Side-chain substitutions in a minibinder against enterobactin synthase component D

A phenylalanine on a target loop, met by two helices of the starting binder, was the landmark of this site on enterobactin synthase component D from Pseudomonadota. The site also included nonpolar helical side chains, a pair of acidic strand residues and several arginines. All structures and outcomes here were computed rather than measured, with each effect judged by comparing predicted interfaces.

Target sequence: MTSRASDPCAQMHALTAQMLGPEFAVQVCDPRAAQPILMPHEDAHLGRATAARRAEFAAGRHMARRALATLGGPQTAIPAGEDRAPQWPAGWRGSISHSNLLCIAAVTAAPYDLGVDLEPDSPMDSNLVATICSNEEVARIAGPERLERATLIFAAKEAAYKAQYPRTGLLFGFDHLDISLNLAAQRFTATFIKPAGCFAVGDSLLGCFGRAAGHLVTTVVIGQGGVKGS

Starting binder, a helical protein of 76 residues: SYFEAIRNAKTIEEIERALLYAAVLFYKIGKRYGNKEYLKNYKIAISITKSKDQKKKEEGYKKLKPIALELEQILF

Every substitution was in the binder, and each mutant was built on the running best and compared with it.

1. This mutant carried K28->R in helix 2. The predicted call was no real change in binding. Lysine had rested against target F154 and formed a salt bridge with target E158. Arginine kept both and added a bridge to target E119, while the binder's L75 backbone gained a hydrogen bond to target R53. The extra polar contacts apparently brought no net benefit, and the starting design remained the running best.

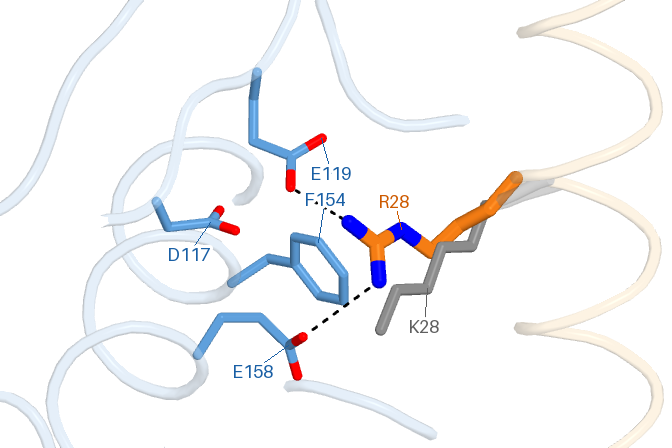
K28->R, with the old side chain in gray, the new one in orange, and target D117, E119, F154 and E158 in blue. Each close-up shows one of several predicted models, with close polar atoms joined by dashes; the description keeps to bonds found in a majority of the models.

2. The double mutant R32->F and Y33->L, modelled with the target, seemed a far weaker binder. In helix 2, R32 had lain against target H98 and S99, and Y33 against target E56. The mutant could not be placed reliably, so its contacts were unknown. Two nonpolar side chains probably suited this polar patch badly, though neither could be blamed individually. Both were dropped.

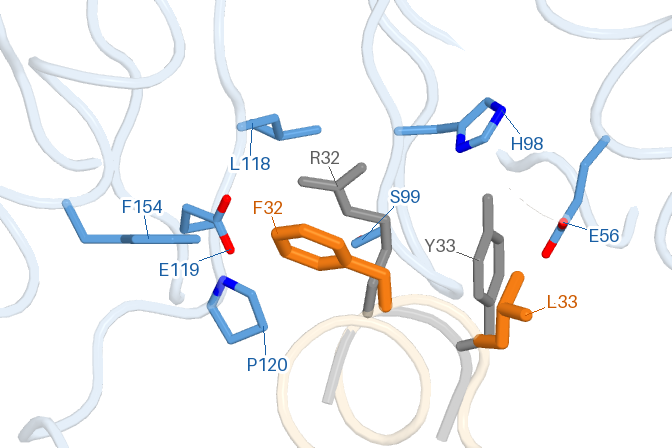
R32->F and Y33->L laid onto the earlier design's pose, near target E56, H98, S99 and E119.

3. After I74->Y in helix 4, the binder was predicted to hold the target far more tightly than the running best did. Isoleucine had made no consistent contact, whereas tyrosine lay against target R53. An aromatic ring offers a broad face to arginine's flat, charged end, which may explain the gain despite binder R32 losing touch with target H98. This mutant became the running best.

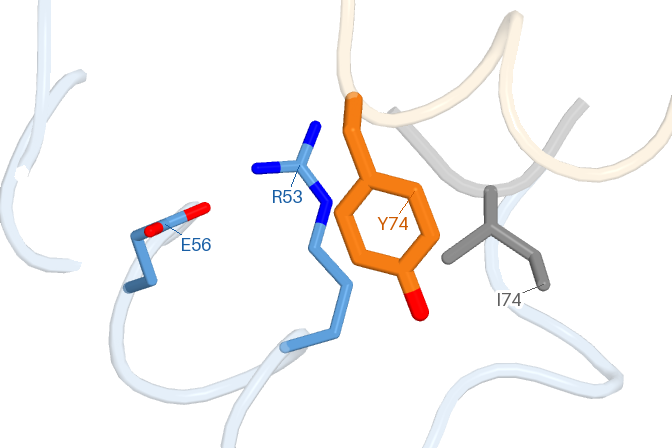
I74->Y beside target R53 and E56, with the old binder laid onto the new pose.

4. Y21->M and R32->K were tried together in helix 2. The prediction was essentially unchanged binding. Y21 had touched target T131, G173 and F174 and hydrogen-bonded to the F174 backbone, while methionine only grazed T131. Position 32 traded a salt bridge with target E56 for bridges to D117 and E119, plus hydrogen bonds to target S97, N100 and L118. A loss at one position may have offset a gain at the other. Neither substitution was kept.

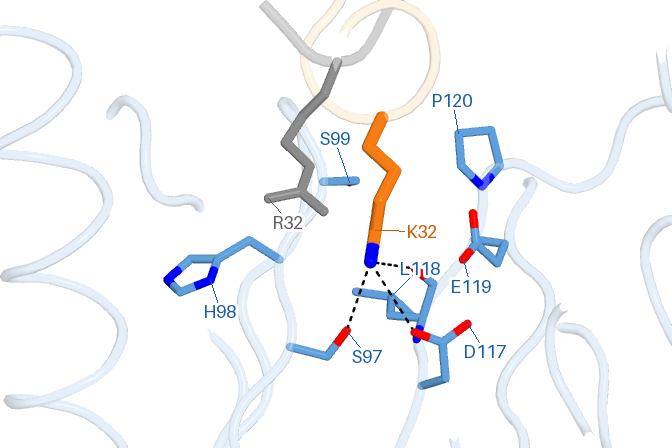
R32->K among target S97, H98, D117, L118 and E119.

5. In the modelled complex, the L75->F mutant looked like a weaker binder. This leucine in the binder's tail had no regular partner, and phenylalanine merely brushed target R53. Elsewhere, binder R32 lost its salt bridge with target E56, although other contacts appeared, including binder F76 against target H45. These scattered changes gave no clear explanation, and leucine stayed.

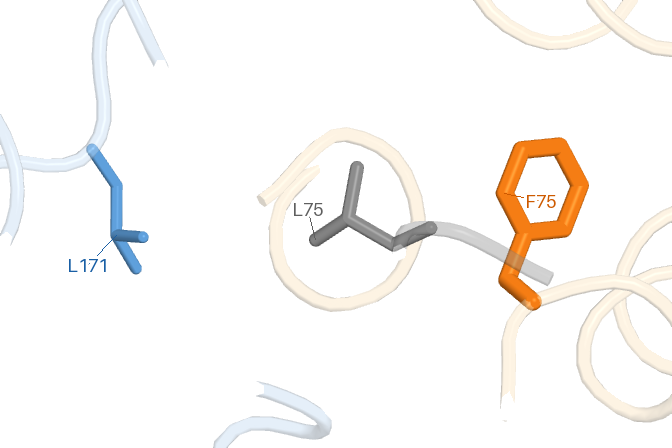
L75->F shown with target L171.

6. With Y21->R, the binder's computed grip was looser than that of the running best. Tyrosine's contacts with target T131, G173 and F174 vanished, backbone hydrogen bond included, and arginine found no lasting replacement. Binder R32 also lost its bridge to target E56. A flexible, charged side chain was probably a poor substitute for a ring on this uncharged patch, and Y21 was retained.

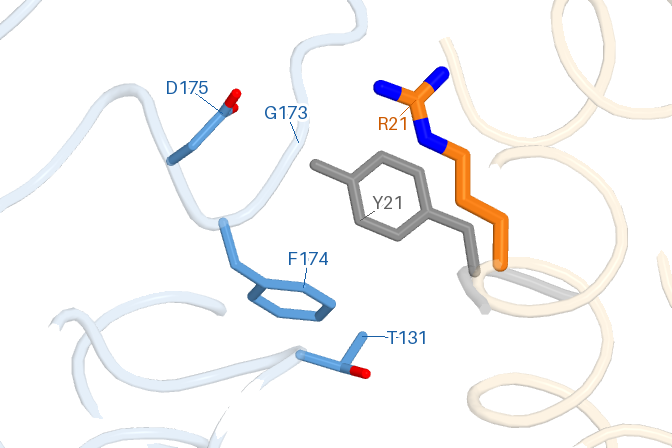
Y21->R near target T131, G173, F174 and D175.

7. F76->V shrank the binder's C-terminal side chain. The predicted call was reduced binding. Phenylalanine had lain across target R84, A85, P86 and K162. Valine kept R84 but otherwise met target H45 and F57. The small, branched side chain presumably could not cover the target loop as the ring had, and new contacts elsewhere did not compensate. F76 stayed.

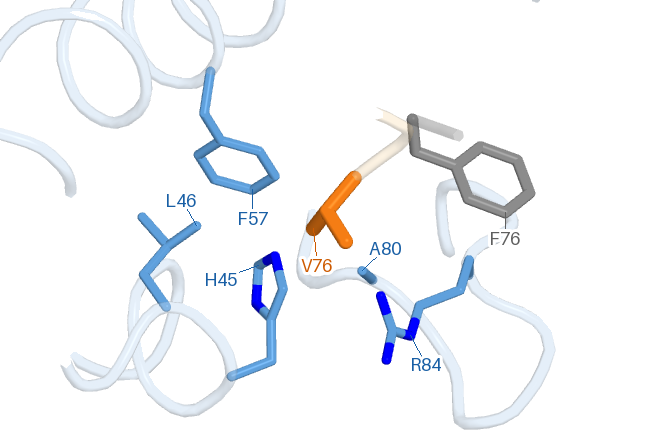
F76->V near target H45, F57 and R84, with the old binder laid onto the new pose.

8. The R32->T mutant, modelled on the target, appeared to bind more weakly. Arginine had formed a salt bridge with target E56 and touched N100. Threonine touched target S99 and made a backbone-to-backbone hydrogen bond with N100, but the bridge was gone, as was binder Y33's hydrogen bond to target E56. This suggested that position 32 needed reach and positive charge. Threonine was not adopted.

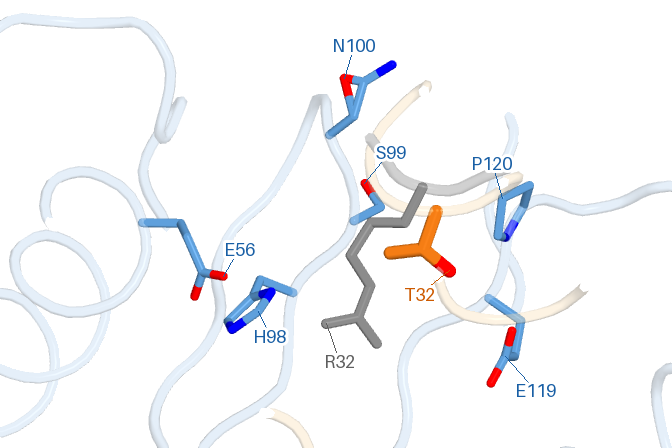
R32->T beside target E56, S99, N100 and E119.

9. After R17->I in helix 2, the binder was expected to hold on more loosely than the running best. Arginine had paired with target D175, while isoleucine had no persistent contact. A short hydrocarbon cannot replace a salt bridge, so the lost charge pair was the likely cost. R17 was kept.

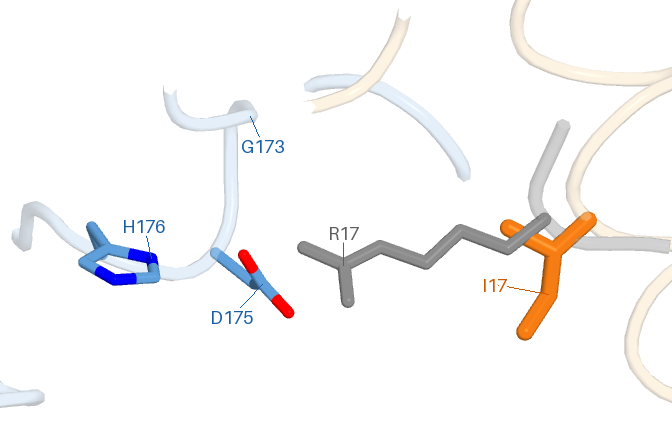
R17->I near target G173, D175 and H176.

10. F76->Y added a hydroxyl to the terminal ring. Binding was predicted to fall. Of phenylalanine's target partners, tyrosine kept R84 and lost A85, P86 and K162, while its backbone hydrogen-bonded to target R53. Valine had lost the same partners, so the fit of the unmodified ring seemed to matter more than aromatic character alone. The running best was unchanged.

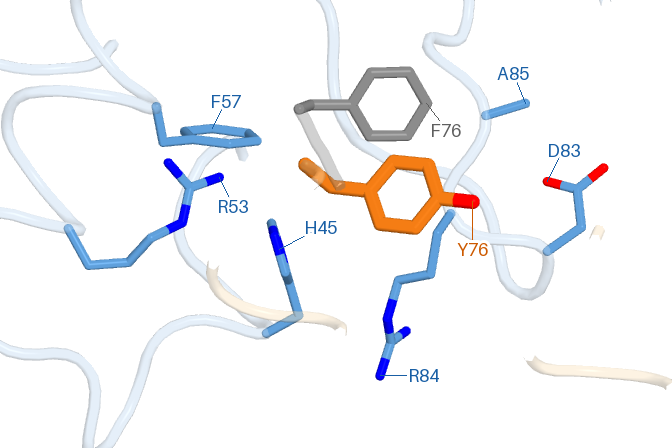
F76->Y near target R53, R84 and A85, with the old binder laid onto the new pose.

11. Modelled in complex, the L75->E mutant came out as a weaker binder. Where leucine had lacked a consistent partner, glutamate touched target F57 and H98 and formed a salt bridge with target R61. Binder Y21, however, lost contact with target T131. The new contacts did not explain the decline, although both replacements for L75 may have pulled the tail into a less favorable position. Leucine stayed.

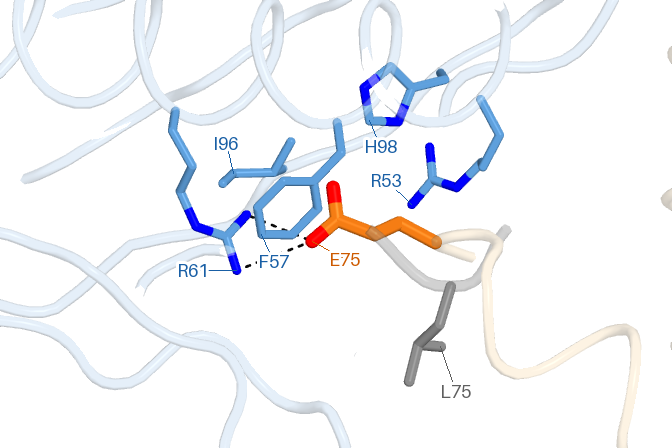
L75->E near target F57, R61 and H98, with the old binder laid onto the new pose.

12. Following V24->E in helix 2, the predicted hold was far looser than that of the running best. Valine had nestled against target I132 and F174, and the mutant gave no trustworthy binding arrangement. Burying a carboxylate against these nonpolar side chains would strip away its water without supplying a countercharge, a plausible reason for so large a loss. V24 was retained.

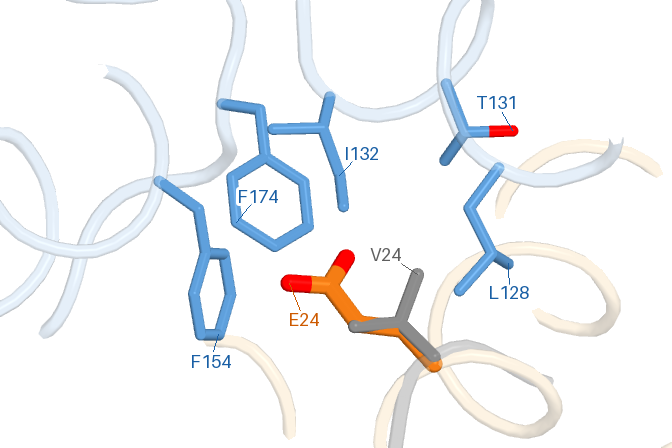
V24->E laid onto the earlier design's pose, among target T131, I132, F154 and F174.

13. K28->F put an aromatic ring on helix 2. The predicted call was greatly enhanced binding. Lysine's salt bridges to target E119 and E158 disappeared, while phenylalanine kept target F154 and added M124 and I132. Binder Y27 also gained hydrogen bonds to the target backbone at P123 and D125. Since arginine's extra bridge had made no difference earlier, filling this nonpolar pocket seemed worth more than pairing with the nearby acids. This mutant became the running best.

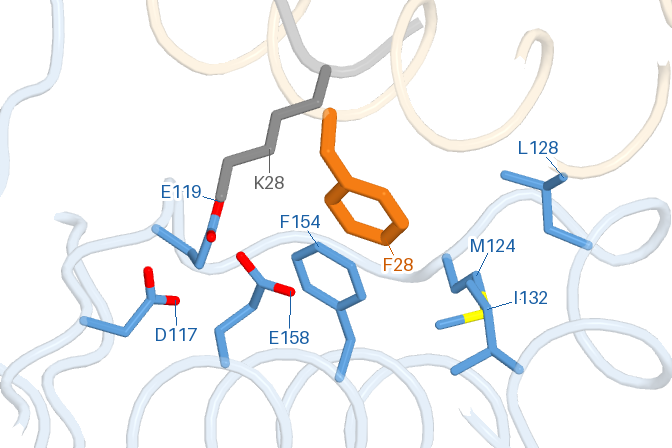
K28->F among target E119, M124, I132, F154 and E158.

14. The Y42->K mutant, altered in helix 3, was seemingly a weaker binder when modelled. Tyrosine had hydrogen-bonded to target D125 and leaned on both D125 and L128. Lysine made a salt bridge with D125 but gave up that packing, although binder I46 now reached target L128. The ring's surface was probably more useful than the charge pair, and Y42 stayed.

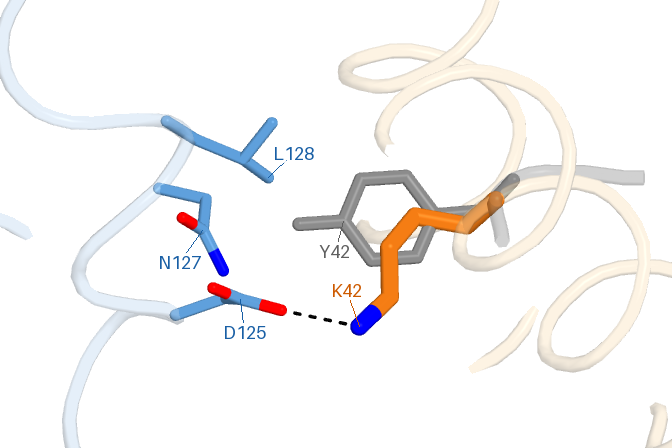
Y42->K beside target D125, N127 and L128.

15. After L20->G in helix 2, the binder was computed to hold on far more loosely than the running best. Both residues only skimmed target T131, and the one contact lost was between binder Y33 and target S99, so the contacts hardly explained the size of the drop. Glycine favors helices poorly and leaves a gap where leucine sat, so it may have destabilized the main binding helix. L20 was kept.

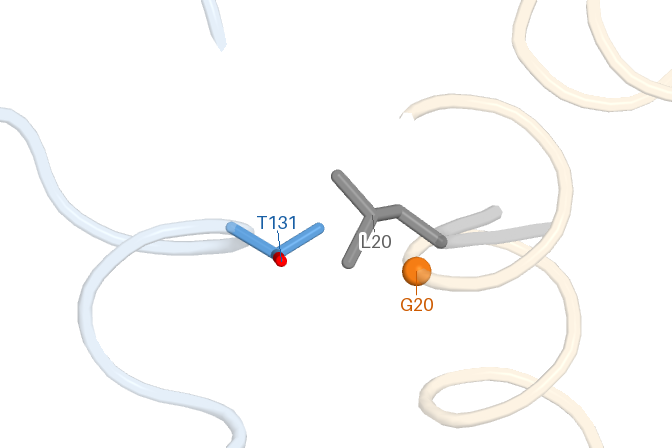
L20->G next to target T131.

16. This mutant combined Y2->I in helix 1 with R32->K. The prediction was enhanced binding. Isoleucine touched target F174, as tyrosine had. In the running best, R32 already bridged to target D117 and E119 and shared a backbone hydrogen bond with N100. Lysine preserved these, added a hydrogen bond to the target L118 backbone, and fitted against target H98, S99, E119 and P120. That closer fit may have helped, but neither substitution was tested alone. Both were carried forward.

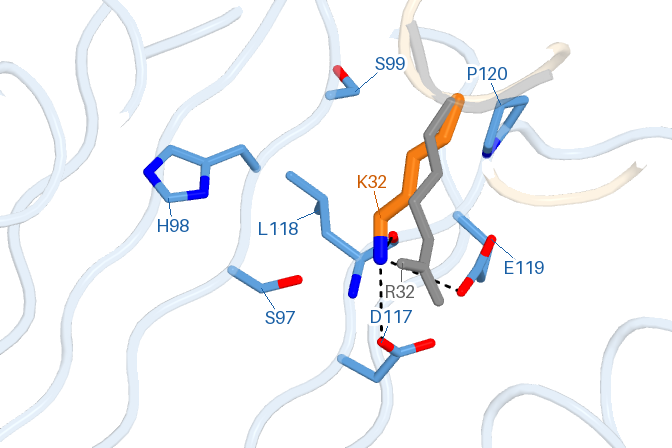
R32->K surrounded by target H98, S99, D117, L118, E119 and P120.

17. The mutant with G34->T and Q73->K, modelled with the target, seemed no different as a binder. The loop glycine had only grazed target N100, and threonine hydrogen-bonded to it. In helix 4, position 73 kept its hydrogen bond to target R53, understandably for a bond made through the backbone, but binder Y74 slipped off R53. Gain and loss may have cancelled, and neither substitution was adopted.

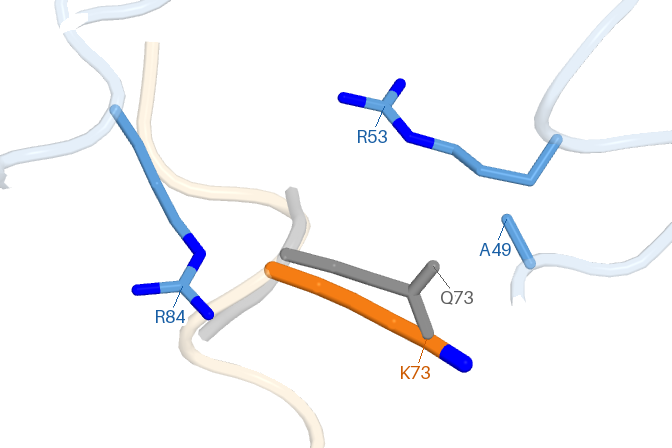
Q73->K near target A49, R53 and R84.

18. With R7->K and Y42->F, the binder was predicted to hold on about as tightly as the running best. Position 7 in helix 1 had no regular target partner with either side chain. F42 lost the hydrogen bond to target D125 but still lay against D125 and L128. Alongside the lysine result at position 42, this suggested that the ring mattered more than its hydroxyl, though the paired substitution left some doubt. The running best stood.

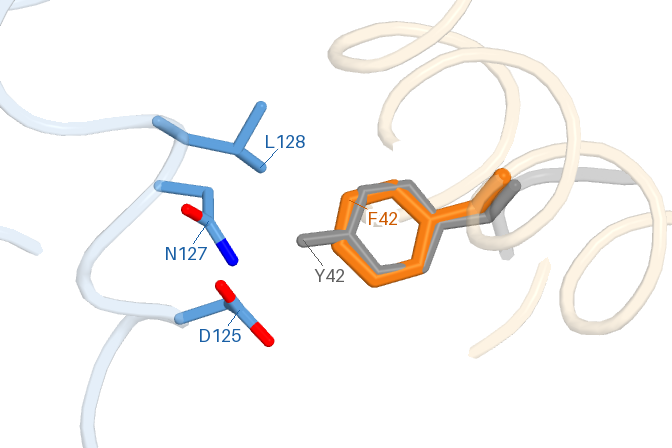
Y42->F beside target D125, N127 and L128.

The best design overall was mutant 16, which carried Y2->I, K28->F, R32->K and I74->Y. It was predicted to bind far better than the start, and its interface was modelled with confidence.

Final sequence: SIFEAIRNAKTIEEIERALLYAAVLFYFIGKKYGNKEYLKNYKIAISITKSKDQKKKEEGYKKLKPIALELEQYLF

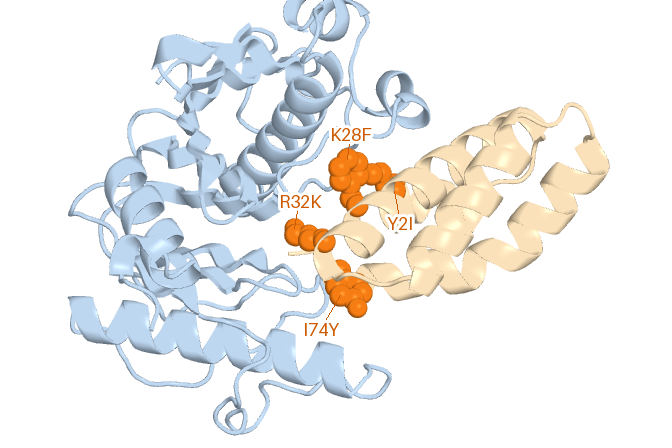
The whole final complex, with the target in pale blue, the binder in pale orange and the side chains that differ from the start as orange spheres.

The predictions favored a binder whose helix 2 presented a nonpolar center, with V24 against target T131, I132 and F174, and F28 against target M124, I132 and F154. Beside it, they favored a long, positive side chain at binder position 32, which in the best design was a lysine reaching target D117 and E119. Rings were preferred around this center: binder Y21 on target T131, tyrosine or probably phenylalanine at binder position 42 on target D125 and L128, binder Y74 on target R53, and binder F76 across target R84, A85 and P86. Binder R17 was worth keeping, as were L20 and L75, despite the two leucines showing little direct contact when tested.

The changes to avoid in the binder, according to the predictions, were a negative charge at 24, a positive charge in place of the rings at 21, 28 or 42, a short neutral residue at 32, nonpolar residues at 32 and 33 together, and glycine at 20. Every replacement tried at 75 or 76 also fared worse. A new salt bridge was no guarantee of better predicted binding, and both large gains came from setting an aromatic ring against a suitable target surface.